Biochemist: A tryptophan lies among the aliphatic side chains of the strands at this site on bacterial methylmalonyl-CoA epimerase.

The target sequence is: MKTMLIDHLGVAVADIEKALETYADLFGYKLLRGPYDDPTQQARVAFIGSGQEGDVVLELIAPLGDDSHVARTLAKGVSAYHVCYEVEDIEKTLEEFRGKGSIIVSNPVPAVAYDGRRIAWVLTPTRQLTEFVERSAPMDR

The starting 64-residue minibinder is: NGEDTDRKLLIEVLEELLEKAKAIAESEQDEENIKMFKKYIKAYKNGVKDINIYDVLYLIYVYQ

A model of the two together, with the target as the first chain:
């Protein structure tokens, strides 16, 4: 059994540019990657952090449009947090999680922010929504 | 098949959370969310393949 590494923590924000300024001012965080527009997720995302090797990365997630699920989350007054783990074999990971009581909510699909690396979502037995991202894209046919 | 099993389990979770949402509903947004639960539960039961998974994640996140 391999120990999984966290890829990022997701945080919902109303506006990427304002959030970038706020996190830089309050926490000294830098833009590490992005922003990216992902119409499939109806979200604009950016990755921020201290820039120090091995430190945690936050994924800022903002709405793309008023009908976005992110907009609805913010309207409930909730700042959504999720944890994404990087995995070597996403399909095997899903099989193992299913066998241990997790429910597959989304099977692997390519993500814009990860240059085609696939992401998936599960609901764990503790009712935590958890994201996986595969370490490398399926480059071969 | 595993996808049919995954879908059935997800329907069960959505039905559970729908009942929780009905019990605690206070706002117009809660009423809209109840409609979304019913829409997506019906879609999963009917085998619809092109479901907006991010609406489903939202509903789970808010009412879990």
């Amino acid at each position: 059994m391999k120990t999984m590494l966290i890829d990022h923590l997701g945080v919902a924000v109303a506006d990427i540019e304002k959030a970038l300024e706020t996190y830089a001012d309050l926490f000294g965080y830098k833009l590490l990657r992005g922003p990216y527009d992902d119409p499939t997720q109806q979200a604009r995302v950016a990755f921020i952090g201290s820039g120090q090797e091995g430190d945690v990365v936050l994924e800022l997630i903002a709405p793309l449009g008023d009908d976005s699920h992110v907009a609805r989350t913010l309207a409930k007054g909730v700042s959504a947090y999720h944890v994404c783990y990087e995995v070597e074999d996403i399909e095997k990971t899903l099989e193992e999680f299913r066998g241990k009581g997790s429910i597959i909510v989304s099977n692997p699909v390519p993500a814009v922010a990860y240059d085609g690396r696939r992401i998936a979502w599960v609901l764990t037995p503790t009712r935590q929504l958890t994201e996986f991202v595969e370490r490398s894209a399926p480059m071969d046919r | 098949n595993g996808e049919d099993t995954d879908r059935k389990l997800l329907i069960e979770v959505l039905e559970e959370l729908l009942e929780k949402a009905k019990a605690i509903a206070e706002s117009e947004q809660d009423e809209e969310n109840i409609k979304m639960f019913k829409k997506y539960i019906k879609a999963y039961k009917n085998g619809v393949k092109d479901i907006n998974i991010y609406d489903v994640l939202y509903l789970i996140y808010v009412y879990q």

Structural biologist: The structures, and every verdict on whether binding rises, falls or holds, are computed rather than measured.

Biochemist: Leu57, on the binder's third helix, touches target Val105, Trp121 and Leu129. Where does L57M stand against the starting design?

Structural biologist: Behind it in predicted binding. Met57 trades Val105 for target Ala80 and His82, and the binder shifts. Branched leucine may hold this spot better than flexible methionine.

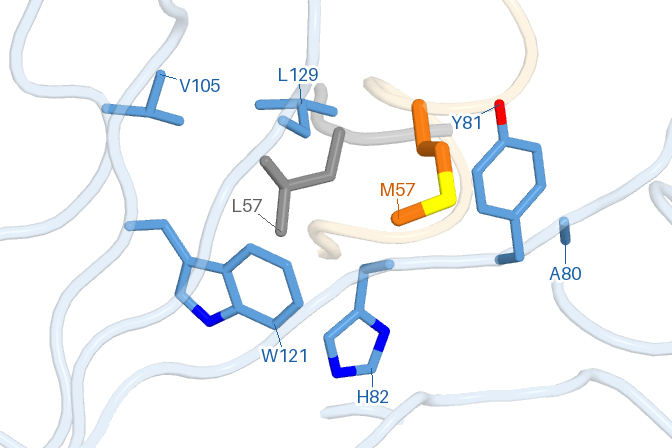
L57M, old side chain gray and new orange, with target Ala80, His82 and Trp121 in blue. Only one of the repeated predictions is pictured each time, with dashes for its possible hydrogen bonds; the text counts only contacts that most of the models share.

Biochemist: Binder Asp6, on the first helix, pairs with target Arg98 and touches Ile104. How does D6E/L57F alter recognition?

Structural biologist: Predicted recognition worsens. Both new residues keep the old partners. Phenylalanine may be too bulky, but either edit could be responsible.

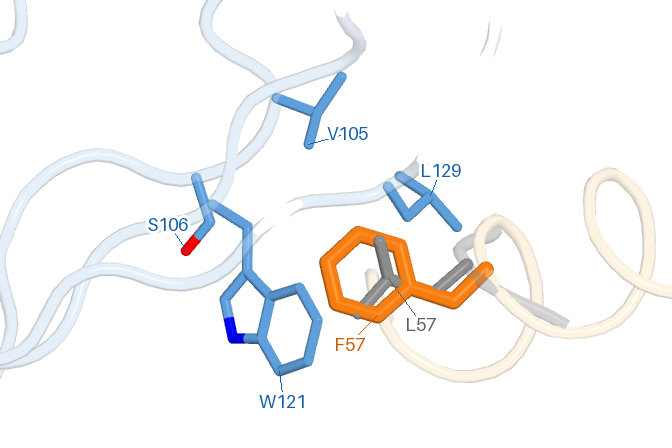
L57F beside target Val105, Trp121 and Leu129.

Biochemist: On the third helix, Tyr61 touches target Val78, Ala80 and Leu129 and hydrogen-bonds to Tyr81's backbone. Our terminal Gln64 grazes the target around Arg127. Does Y61W/Q64N push affinity up or down?

Structural biologist: Up, as modelled, making this the current lead. Trp61 rests on target Trp121 and Leu129, while Asn64 hydrogen-bonds to Arg127's side chain and backbone. The broader ring, those bonds or both may help.

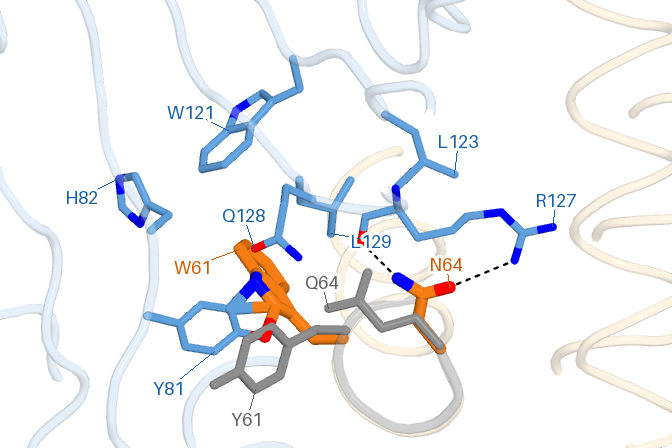
Y61W/Q64N with target Trp121, Arg127 and Leu129.

Biochemist: Binder loop residue Ser27 brushes target Lys76, and third-helix Tyr58 lies against target His69, Arg72 and Thr73. Where does S27K/Y58W stand?

Structural biologist: Behind the current lead, by prediction. Lys27 finds no lasting partner, and Trp58 moves to a patch including target Ile61, Val70 and Leu74. The larger ring may force the accompanying shift in pose.

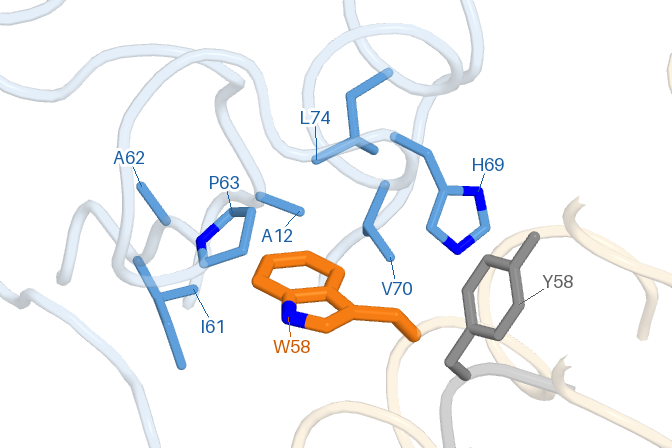
Y58W among target Ile61, Val70 and Leu74.

Biochemist: Our loop residue Gly47 has no stable contact, while Trp61 meets target Trp121 and Leu129. How does G47I/W61F affect recognition?

Structural biologist: It worsens greatly in the prediction. The binder shifts, Phe61 lands on target Ser79, Ala80 and Tyr81, and Ile47 stays unengaged. The smaller ring may anchor poorly, or the loop may need glycine's flexibility.

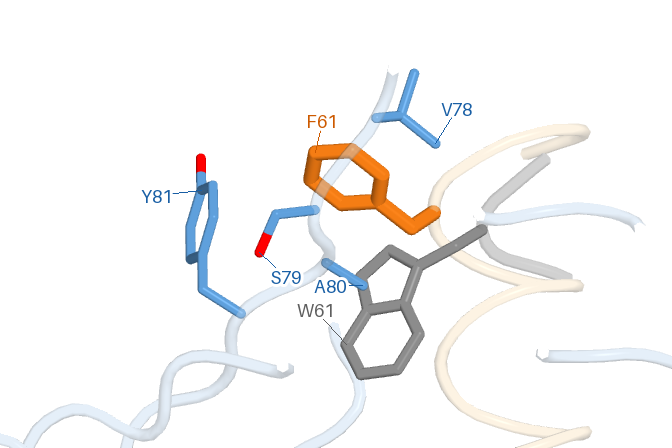
W61F near target Ser79, Ala80 and Tyr81, with the old binder overlaid on the new pose.

Biochemist: Binder Leu10, on the first helix, shares target Val105 with Leu57. Which way does L10G/L57F move affinity?

Structural biologist: Far down, computationally. Phe57 keeps leucine's partners, but Gly10 only skims target Ile103. Glycine probably costs packing and helix stability, though its effect isn't isolated.

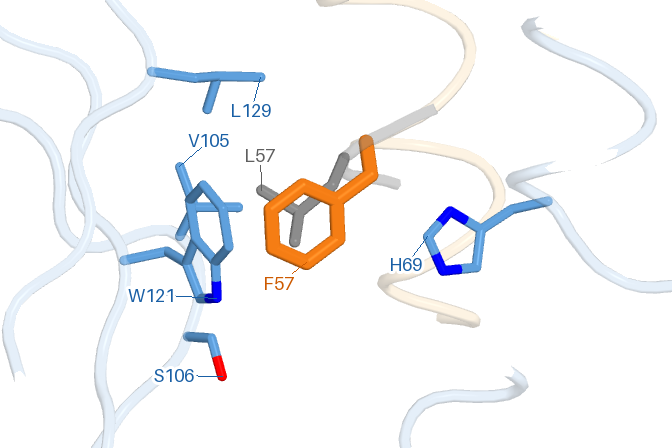
L57F against target Val105, Trp121 and Leu129.

Biochemist: Our Asn64 hydrogen-bonds to target Arg127. Where does the N64W mutant rank?

Structural biologist: Far behind the current lead in predicted binding. Trp64 leans on target Leu123 and Arg127 without those bonds, suggesting bulk cannot replace polar pairing here.

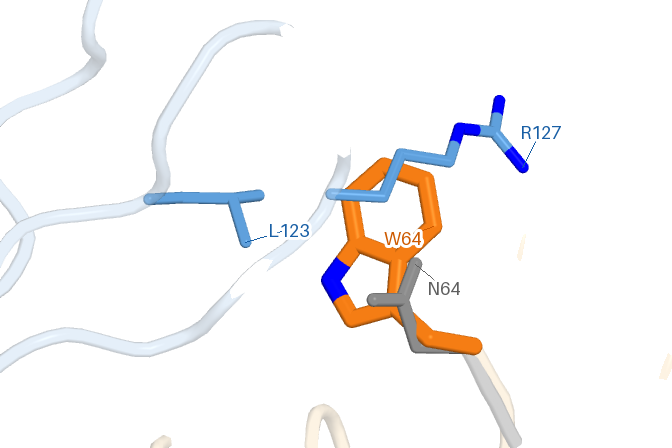
N64W beside target Leu123 and Arg127.

Biochemist: Asn33, on the binder's second helix, has no regular target partner. What does N33D do to recognition?

Structural biologist: Modelled recognition improves, and this becomes the current lead. Asp33 forms a salt bridge with target Lys76, which also gains a hydrogen bond from binder Tyr63. Negative charge appears to suit this basic helix.

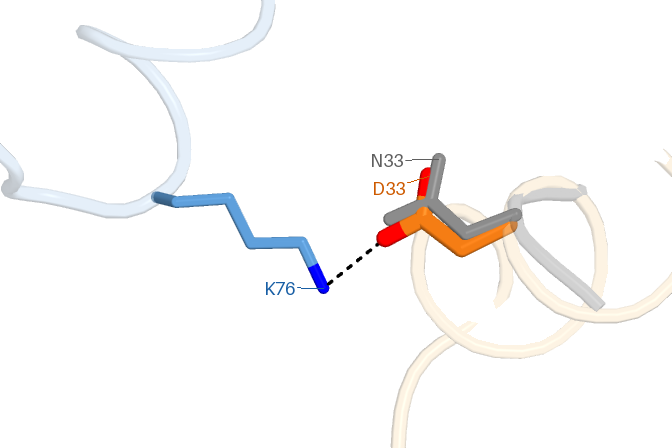
N33D with target Lys76.

Biochemist: Our Trp61 now touches target Ala80, His82, Trp121 and Leu129 and bonds to Tyr81's backbone. Does W61Y raise or lower affinity?

Structural biologist: It lowers predicted affinity. Tyr61 retains only Ala80 and Leu129. This lone reversal supports tryptophan itself, probably because its ring spans more of the site.

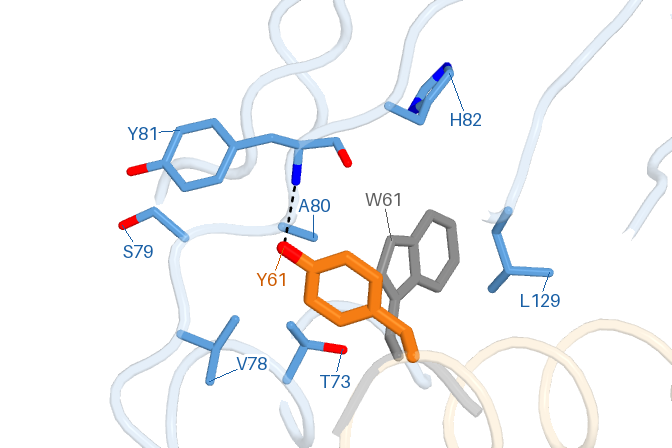
W61Y near target Ala80, His82 and Leu129.

Biochemist: At the binder's ends, Gly2 grazes target Arg98 and Asn64 bonds to target Arg127. Where does G2L/N64D stand?

Structural biologist: Ahead, by prediction, so it becomes the current lead. Leu2 settles on target Ile104, and Asp64 makes a salt bridge with Arg127. Either hydrophobic cover or charge pairing could explain the gain.

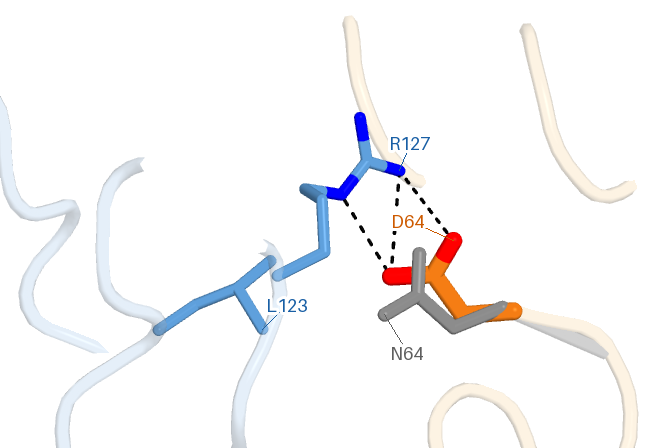
N64D beside target Leu123 and Arg127.

Biochemist: Our Glu3, in the opening loop, hardly reaches target Arg98, and third-helix Val62 touches target Lys76. How does E3R/V62T alter recognition?

Structural biologist: Predicted recognition is about unchanged, so neither edit is kept. Thr62 still touches Lys76. Arg3 pairs with target Glu95 but approaches positive Arg98, perhaps cancelling the benefit.

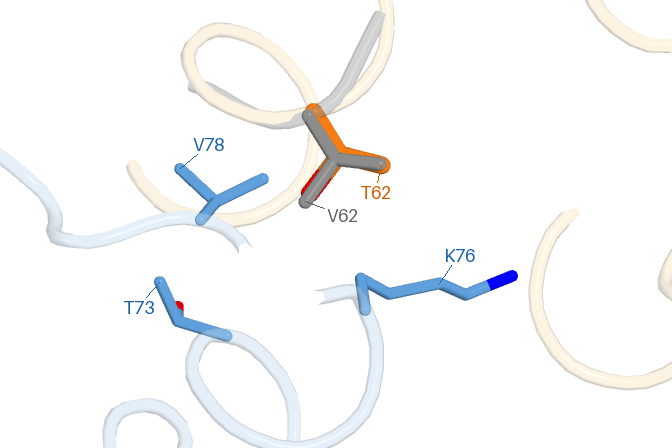
V62T with target Thr73, Lys76 and Val78.

Biochemist: Binder Asp64 pairs with target Arg127. Does D64W send affinity up or down?

Structural biologist: Down, as computed. Trp64 touches Arg127 and bonds to its backbone, which apparently cannot make up for the salt bridge.

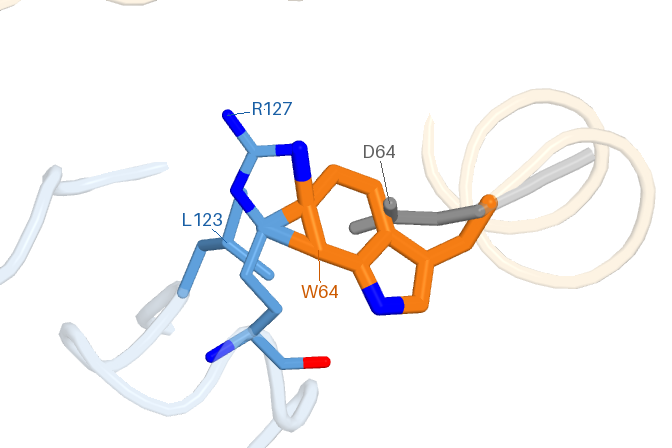
D64W near target Leu123 and Arg127.

Biochemist: Asp55, on our third helix, forms a salt bridge with target Arg72. Where does D55E place?

Structural biologist: About level in predicted binding, so the current lead stays. Glu55 keeps the bridge, suggesting either length serves.

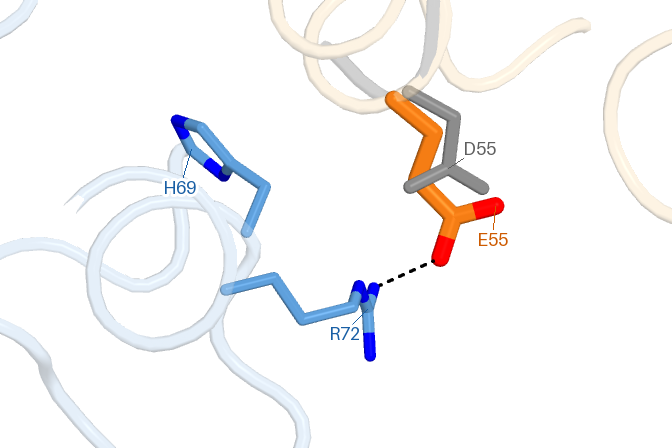
D55E beside target His69 and Arg72.

Biochemist: Our Leu10 touches target Val105, and second-helix Met36 brushes target Arg72. How does L10I/M36L change recognition?

Structural biologist: It worsens in the model. Ile10 switches to target Ile103, while Leu36 remains marginal. Binder Trp61 also loses target His82, so altered packing may contribute.

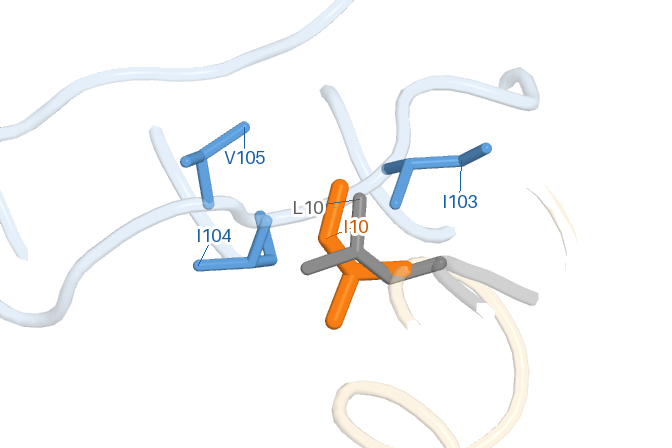
L10I with target Ile103, Ile104 and Val105.

Biochemist: Binder Glu3 still only skims target Arg98. Which way does E3S push affinity?

Structural biologist: Neither way, the prediction suggests, and Glu3 stays. Ser3 has no persistent contact, so this position probably contributes little.

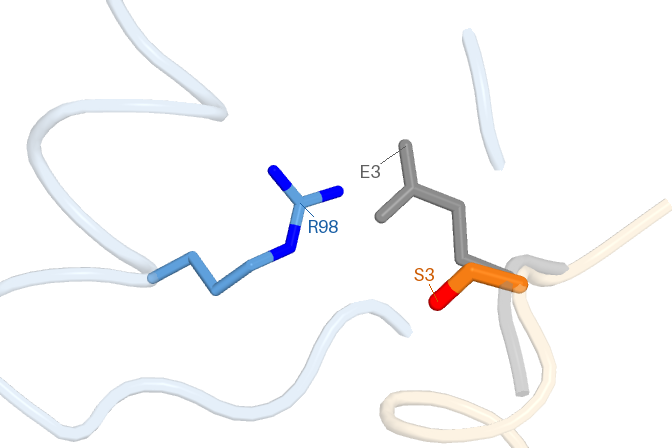
E3S with target Arg98.

Biochemist: With our Glu3 near target Arg98 and Leu10 on target Val105, where does E3R/L10I stand?

Structural biologist: Roughly level with the current lead by prediction, and it isn't adopted. Arg3 again pairs with target Glu95 near Arg98, while Ile10 only grazes the strand. The contacts don't clearly explain why this differs from L10I/M36L.

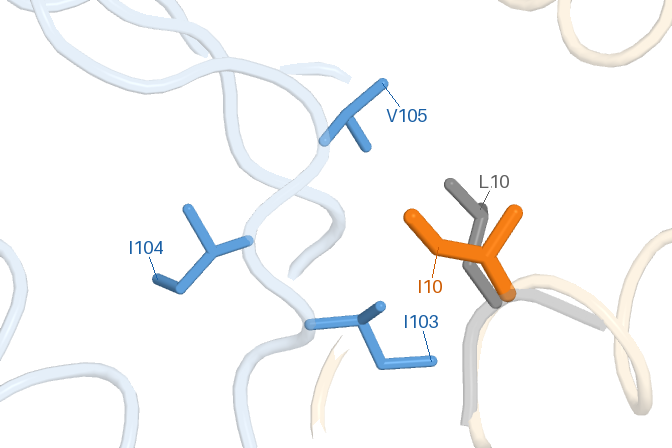
L10I beside target Ile103, Ile104 and Val105.

Biochemist: Which design is best overall?

Structural biologist: The one carrying G2L/N33D/Y61W/Q64D relative to the start. It is predicted to bind far better, with a confidently modelled interface.

Its sequence is: NLEDTDRKLLIEVLEELLEKAKAIAESEQDEEDIKMFKKYIKAYKNGVKDINIYDVLYLIWVYD

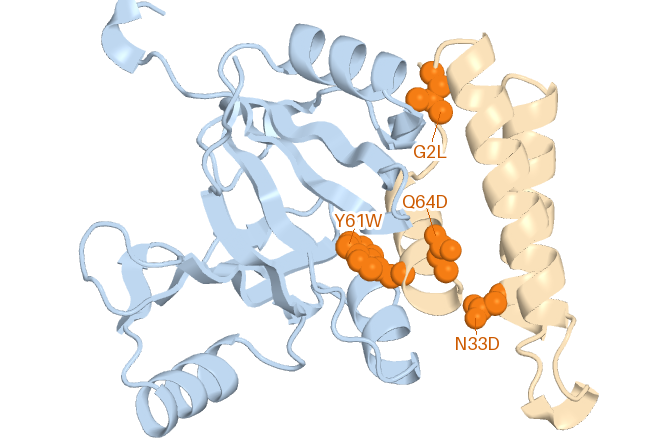
The final complex, target pale blue and binder pale orange, with side chains changed from the start as orange spheres.

Biochemist: What does this target want from a binder?

Structural biologist: The predictions favor a hydrophobic centre with an acidic rim. Binder Leu57 and Trp61 cover target Trp121 and Leu129, while first-helix Leu9, Leu10 and Val13 meet target Ile103, Val105 and Leu123. Binder Tyr54 and Tyr58 lie along the helix bearing target His69 and Arg72.

Around them, binder Asp30 and Asp33 pair with target Lys76, Glu16 and Asp64 with target Arg127, Asp6 with target Arg98, and either acid at position 55 with target Arg72. Binder position 3 seems tolerant.

Single edits argue against methionine at 57, tyrosine at 61 and tryptophan at 64. Glycine at 10, phenylalanine at 57 or 61 and tryptophan at 58 also look unfavorable, though each appears only alongside another edit.